# Mutating an antibody Fv against a Pseudomonas Amphi-Trp domain-containing protein

Target sequence: MFDDDAEDTRSRAEQGKKNEQFRDLYMGVKMEIADDADNGSVKSTVRIGKGDLEFIDALTERLEGEGRSVKWDEDNRRLHIDSSEASEE

Starting heavy and light variable domains: VH: EVQLVESGGGLVQPGGSLRLSCAASGFTFSSYPMHWVRQAPGKGLEWVGALDTGGSTDYNSNLKSRFTISRDTSKNTVYLQMNSLRAEDTAVYYCARDRLRSVVGGLLYWGQGTLVTVSS VL: DIQMTQSPSSLSASVGDRVTITCRASESVIDVLSWYQQKPGKAPKLLIYNANNLQSGVPSRFSGSGSGTDFTLTISSLQPEDFATYYCKQHFTAQITFGQGTKVEIK

The site on this Amphi-Trp domain-containing protein combined an acidic helical surface (Asp24, Glu32, Asp35, Asp36), with Leu25, Gly28 and Met31 among the charges, and a basic region (Arg47, Lys50, Arg77, Arg78). Antibody residues are labelled heavy or light and numbered sequentially along each chain; all others belong to the target. Every structure and binding effect here was computed, so experiments might show something different.

## Heavy G54P and R99N

Heavy Gly54 grazed Gln21 and Gly51, while heavy Arg99 formed salt bridges with Glu32 and Asp35. The variant was predicted to fall far short of the starting design, which remained the current lead. No reliable pose emerged. Lost charge pairing or proline's backbone constraint could have been responsible.

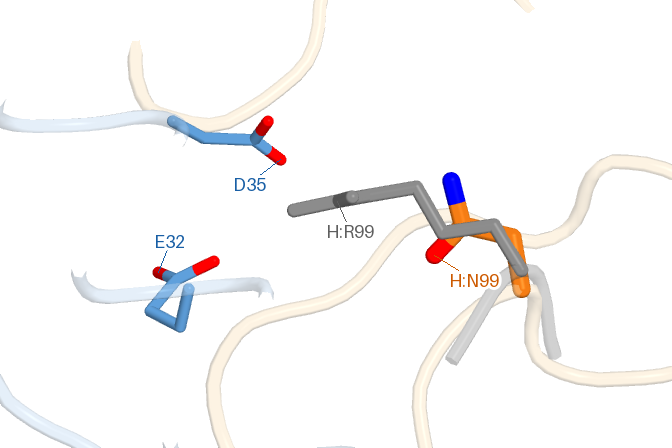
Heavy R99N laid onto the earlier pose near Glu32 and Asp35, with the old side chain gray, the new one orange and target residues blue. In every panel, a dashed line is a polar contact in that particular model; a bond that most other predictions lack is treated as absent in the text.

## Light F92L and I96L

Light Phe92 packed against Asn76 and Arg78, with a backbone hydrogen bond to the latter; light Ile96 skimmed Arg47. Given both mutations, the binder was expected to bind worse. Light Leu92 kept only the Arg78 packing, light Leu96 still skimmed Arg47, and light Val32 lost Arg78. A flat ring may suit this surface better, though neither mutation was tested alone.

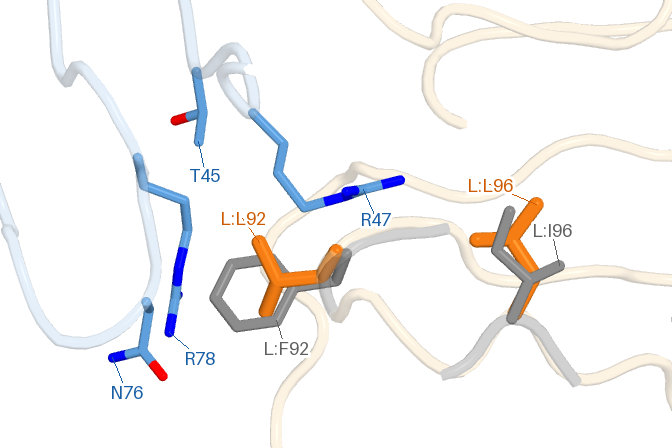
Light F92L and I96L near Arg47, Asn76 and Arg78.

## Heavy D58W and L100D

Heavy Asp58 paired with Lys50 and Arg77, and heavy Leu100 rested on Met31. In the prediction, these mutations rendered the binder far less potent, with no dependable pose. One removed an acid from a basic patch and the other added one near an acidic helix, so either could have hurt.

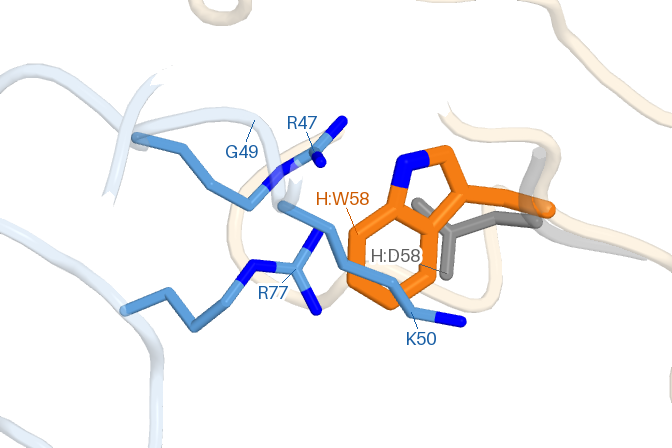
Heavy D58W laid onto the earlier pose near Lys50 and Arg77.

## Light N53P

Light Asn53 touched and hydrogen-bonded to Asn39. The binder with N53P was predicted to roughly match the current lead and was not kept. Proline preserved the packing without the bond, suggesting that the bond contributed little.

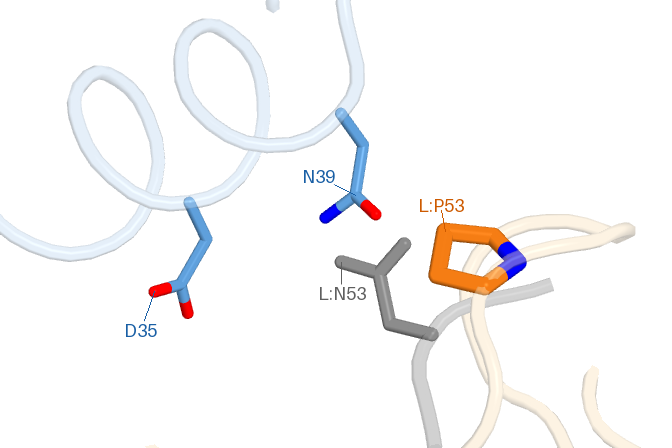
Light N53P near Asp35 and Asn39.

## Heavy S31N

Heavy Ser31 hydrogen-bonded to Asp24. Given asparagine, the binder was expected to bind far worse. Its placement became uncertain, and the contacts offered no explanation, since asparagine can also donate hydrogen bonds.

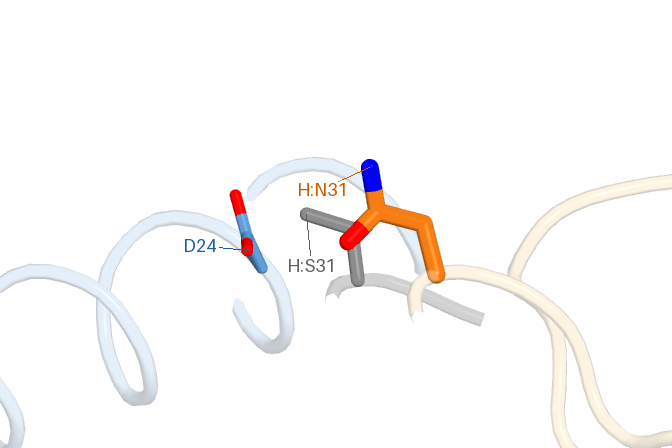
Heavy S31N beside Asp24.

## Light N53H

This mutation again replaced the asparagine that met Asn39. It rendered the modelled binder more potent, and the variant became the current lead. Histidine packed against both Asp35 and Asn39, so its ring probably helped by covering more of the helix than asparagine or proline had.

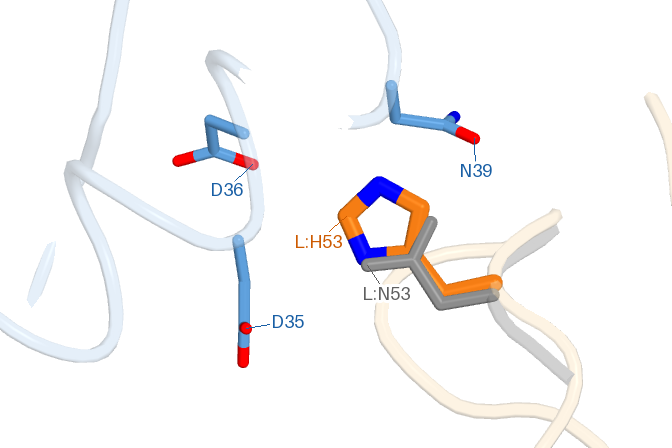
Light N53H near Asp35, Asp36 and Asn39.

## Heavy D58L and S102G

Heavy Asp58 bridged Lys50 and Arg77, while heavy Ser102 lay against Leu25 and bonded to its backbone. The variant was predicted to underperform the current lead by a wide margin and had no trustworthy pose. Both variants lacking heavy Asp58 had now fared badly, hinting that its charge mattered, but each carried a second mutation.

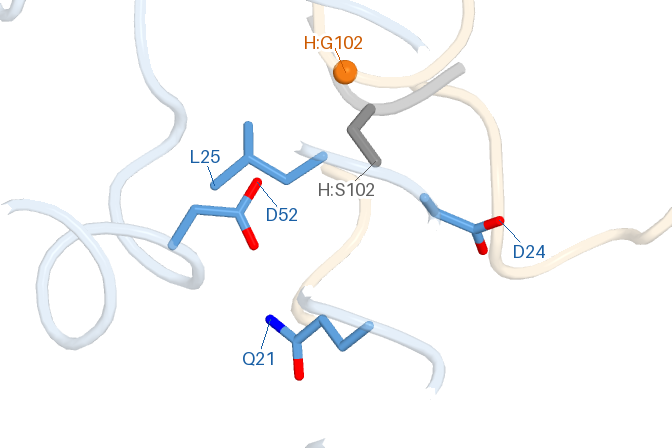
Heavy S102G laid onto the earlier pose near Asp24 and Leu25.

## Light A94G

Light Ala94 made only glancing contact with Arg47 and Arg77. Given glycine, the binder was expected to bind far worse. Only the Arg47 contact remained at this position. Elsewhere, heavy Asp52 gained a salt bridge to Arg77, but backbone bonds to Gly51 and Leu25 disappeared. Glycine may have loosened the loop and shifted the interface.

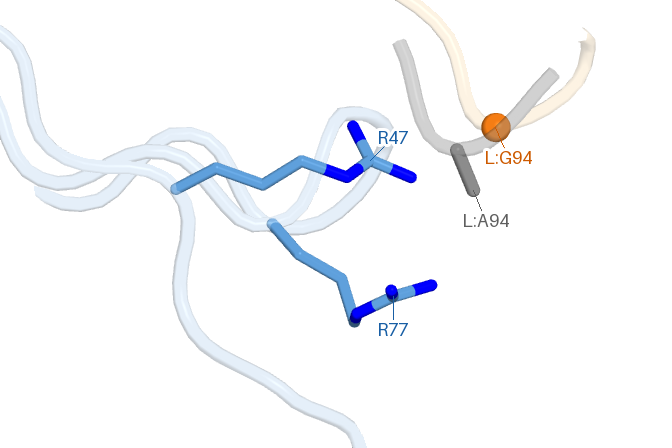
Light A94G near Arg47 and Arg77.

## Light A94V

Valine replaced the same alanine at the edge of Arg47 and Arg77. It rendered the binder more potent in the prediction and was carried forward. The backbone of light Val94 hydrogen-bonded to Arg47. A branched side chain restricts backbone motion, so valine plausibly steadied a loop that glycine had loosened.

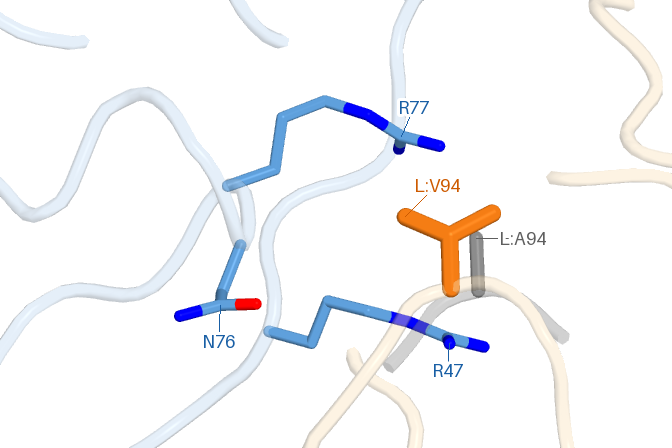
Light A94V near Arg47, Asn76 and Arg77.

## Heavy S31L and L100F

Heavy Ser31 bonded to Asp24, and heavy Leu100 now lay against Glu32. The variant was predicted to bind about as well as the current lead and was set aside. Heavy Leu31 packed on Asp24, and heavy Phe100 covered Met27, Gly28 and Met31. Heavy Arg101 switched its salt bridge from Asp24 to target Asp52, while backbone bonds to Gly51 and Leu25 were lost. Gains and losses may have cancelled.

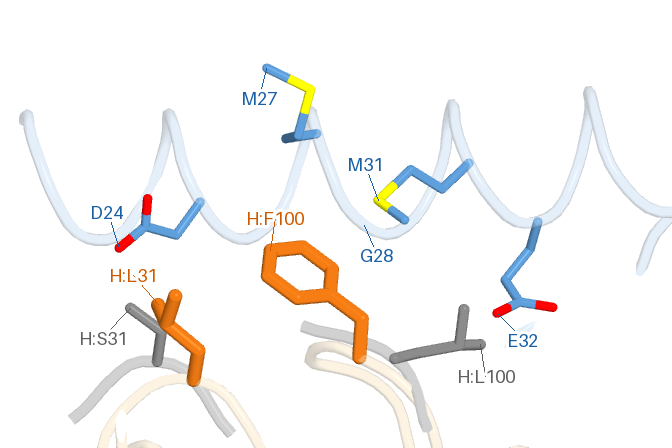
Heavy S31L and L100F near Asp24, Met27, Gly28 and Met31.

## Heavy R101S

Heavy Arg101 formed a salt bridge with Asp24 and touched Met27. Given serine, the binder was expected to bind about the same, so the current lead stood. Serine bonded to the backbone of Asp24 and Gly28, while light Val94 lost its bond to Arg47. The salt bridge appeared replaceable.

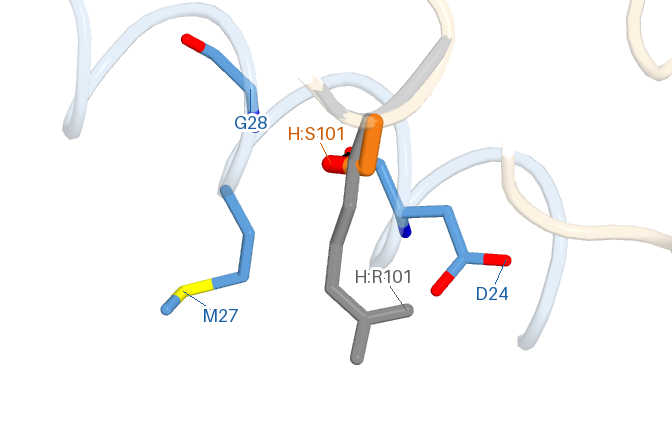
Heavy R101S near Asp24, Met27 and Gly28.

## Heavy R101P and light H91S

Heavy Arg101 again held Asp24 and Met27, while the backbone of light His91 bonded to Arg78. Together the mutations rendered the modelled binder more potent, and both were kept. Heavy Pro101 settled against Gly28 and Met31, as heavy Leu100 gained Met31 and heavy Val103 gained Gly28. Light Ser91 made backbone bonds to both Arg47 and Arg78, although light Val94 lost its own. Glycine leaves room on a helix for close nonpolar packing, which may have helped, but the credit could not be divided.

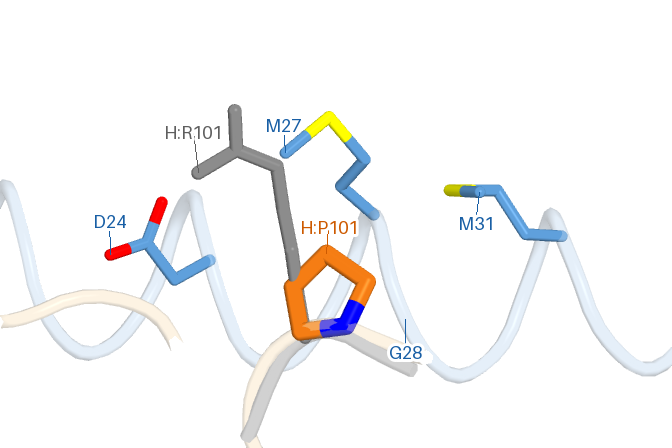
Heavy R101P near Asp24, Gly28 and Met31.

## Heavy S30T

Heavy Ser30 had no consistent contact with the target. The binder with S30T was predicted to be about level with the current lead and was not retained. Threonine only brushed Asp24, probably too lightly to matter.

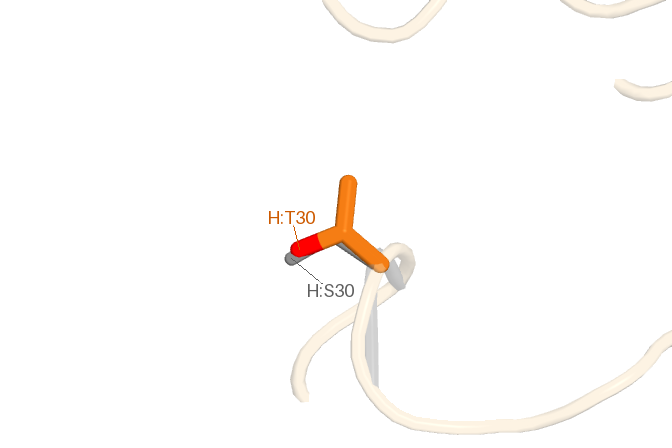
Heavy S30T, with no target residue close enough to be drawn.

## Heavy S56G and V104L

Heavy Ser56 rested on Lys50, and heavy Val104 on Arg47. Given both mutations, the binder was expected to bind better, and it became the current lead. Heavy Gly56 only grazed Lys50 and Gly51, while heavy Thr53 gained a bond to target Asp52. Heavy Leu104 packed on Arg47 and Ile48 and made a backbone-to-backbone hydrogen bond with Arg47. Its longer reach may have seated the loop against the strand, though the glycine could also have contributed.

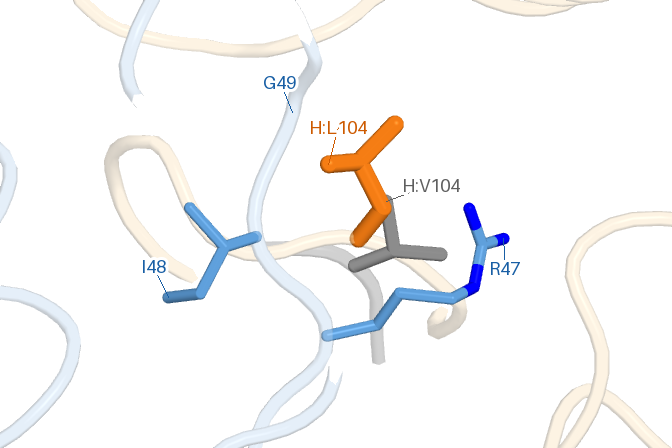
Heavy V104L near Arg47, Ile48 and Gly49.

## Heavy D52A

Heavy Asp52 lay against Gly49 and hydrogen-bonded to the backbone of Lys50 and Gly51. Alanine rendered the binder far less potent in the prediction. It kept the Gly49 contact but neither bond, and distant contacts with Leu25, Asp35 and Asn39 also vanished. The carboxylate probably anchored the pose by accepting hydrogen bonds from backbone NH groups at the start of a helix.

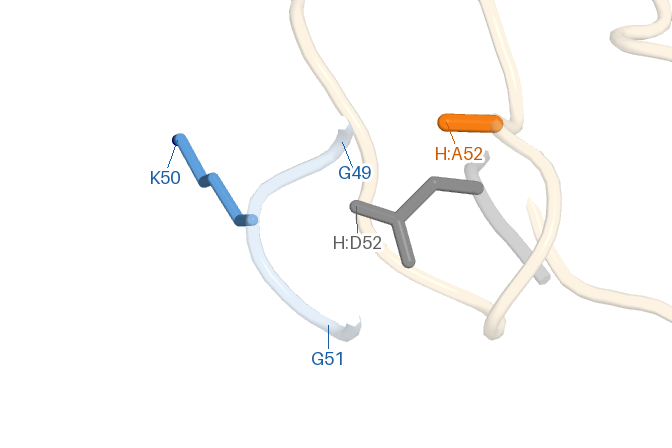
Heavy D52A near Gly49, Lys50 and Gly51.

## Heavy R99N

Heavy Arg99 still paired with Glu32 and Asp35. The binder with this mutation alone was predicted to underperform the current lead. Asparagine found no steady partner, and other contacts rearranged, with bonds to Asp24 and Gly51 lost. It likely lacked the reach and charge to hold both acids, which may also partly explain the result with G54P.

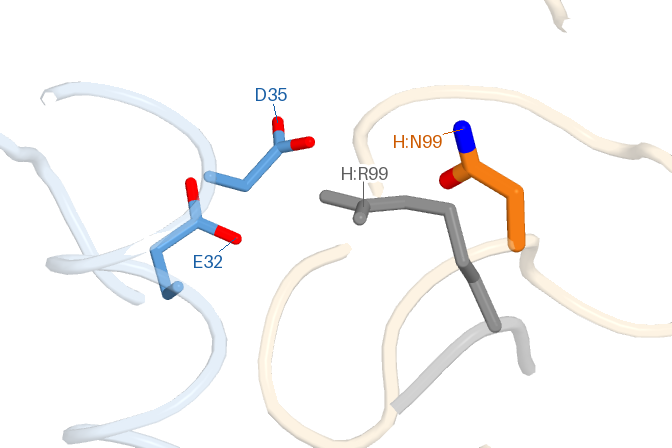
Heavy R99N near Glu32 and Asp35.

## Heavy L104V and light S91R

Heavy Leu104 engaged Arg47 and Ile48, and the backbone of light Ser91 bonded to Arg78. Given these mutations, the binder was expected to bind far worse. Heavy Val104 touched Thr45, Val46, Arg47 and Arg78 but lacked the backbone bond. Light Arg91 kept its bond while placing a positive charge beside Arg47 and Arg78. Repulsion and poorer strand pairing were both plausible causes.

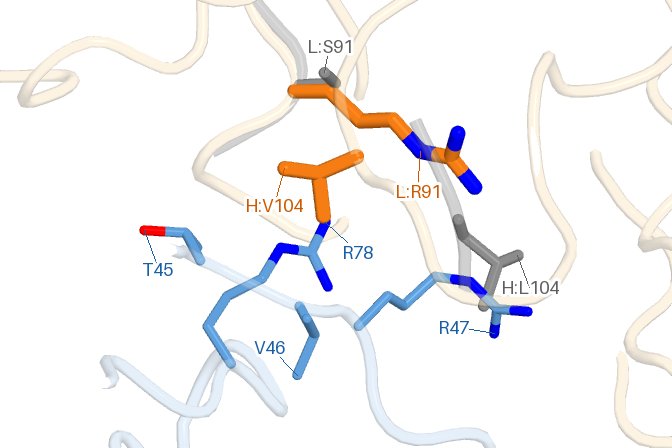
Heavy L104V and light S91R near Val46, Arg47 and Arg78, with the old binder laid onto the new pose.

## Heavy L104T

This mutation replaced only the leucine that packed on Arg47 and Ile48 and bonded to the strand's backbone. It rendered the modelled binder less potent. Threonine lost those contacts and touched Glu32 instead, while heavy Arg99 lost its salt bridge to Glu32. Like valine, it may have been too short to hold the loop as leucine did.

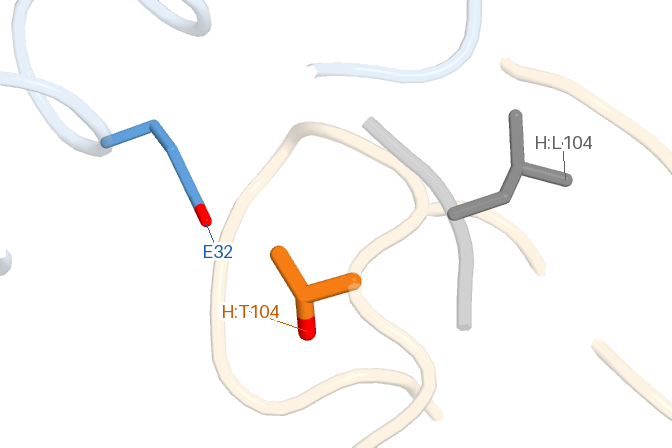
Heavy L104T near Glu32, with the old binder laid onto the new pose.

## The resulting design

The best design carried heavy S56G, R101P and V104L with light N53H, H91S and A94V. It was predicted to bind far better than the start, with a confidently modelled interface.

Final sequences: VH: EVQLVESGGGLVQPGGSLRLSCAASGFTFSSYPMHWVRQAPGKGLEWVGALDTGGGTDYNSNLKSRFTISRDTSKNTVYLQMNSLRAEDTAVYYCARDRLPSVLGGLLYWGQGTLVTVSS VL: DIQMTQSPSSLSASVGDRVTITCRASESVIDVLSWYQQKPGKAPKLLIYNANHLQSGVPSRFSGSGSGTDFTLTISSLQPEDFATYYCKQSFTVQITFGQGTKVEIK

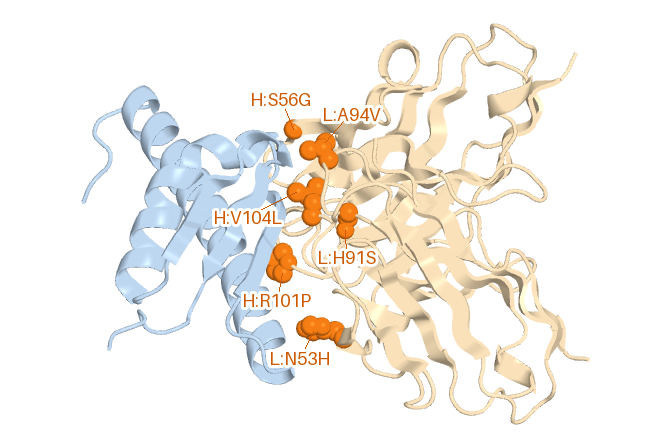
The final complex, with the target pale blue, the binder pale orange and the side chains that differ from the start as orange spheres.

## What this target wants

The predictions favored aspartate at heavy 52 for the backbone of Lys50 and Gly51, arginine at heavy 99 for Glu32 and Asp35, and leucine at heavy 104 against Arg47 and Ile48. They also favored histidine at light 53 near Asn39 and valine at light 94 beside Arg47.

Paired mutations gave less certain support for an acid at heavy 58 facing Lys50 and Arg77, nonpolar residues at heavy 100 and 101 over Gly28 and Met31, and serine at heavy 102 against Leu25. The same caution applied to serine at light 91 and an aromatic ring at light 92, both near Arg78.

The predictions argued against glycine at light 94, asparagine at heavy 31 or 99, alanine at heavy 52 and threonine at heavy 104. More tentatively, they disfavored placing an acid near the acidic helix or an arginine beside Arg47 and Arg78.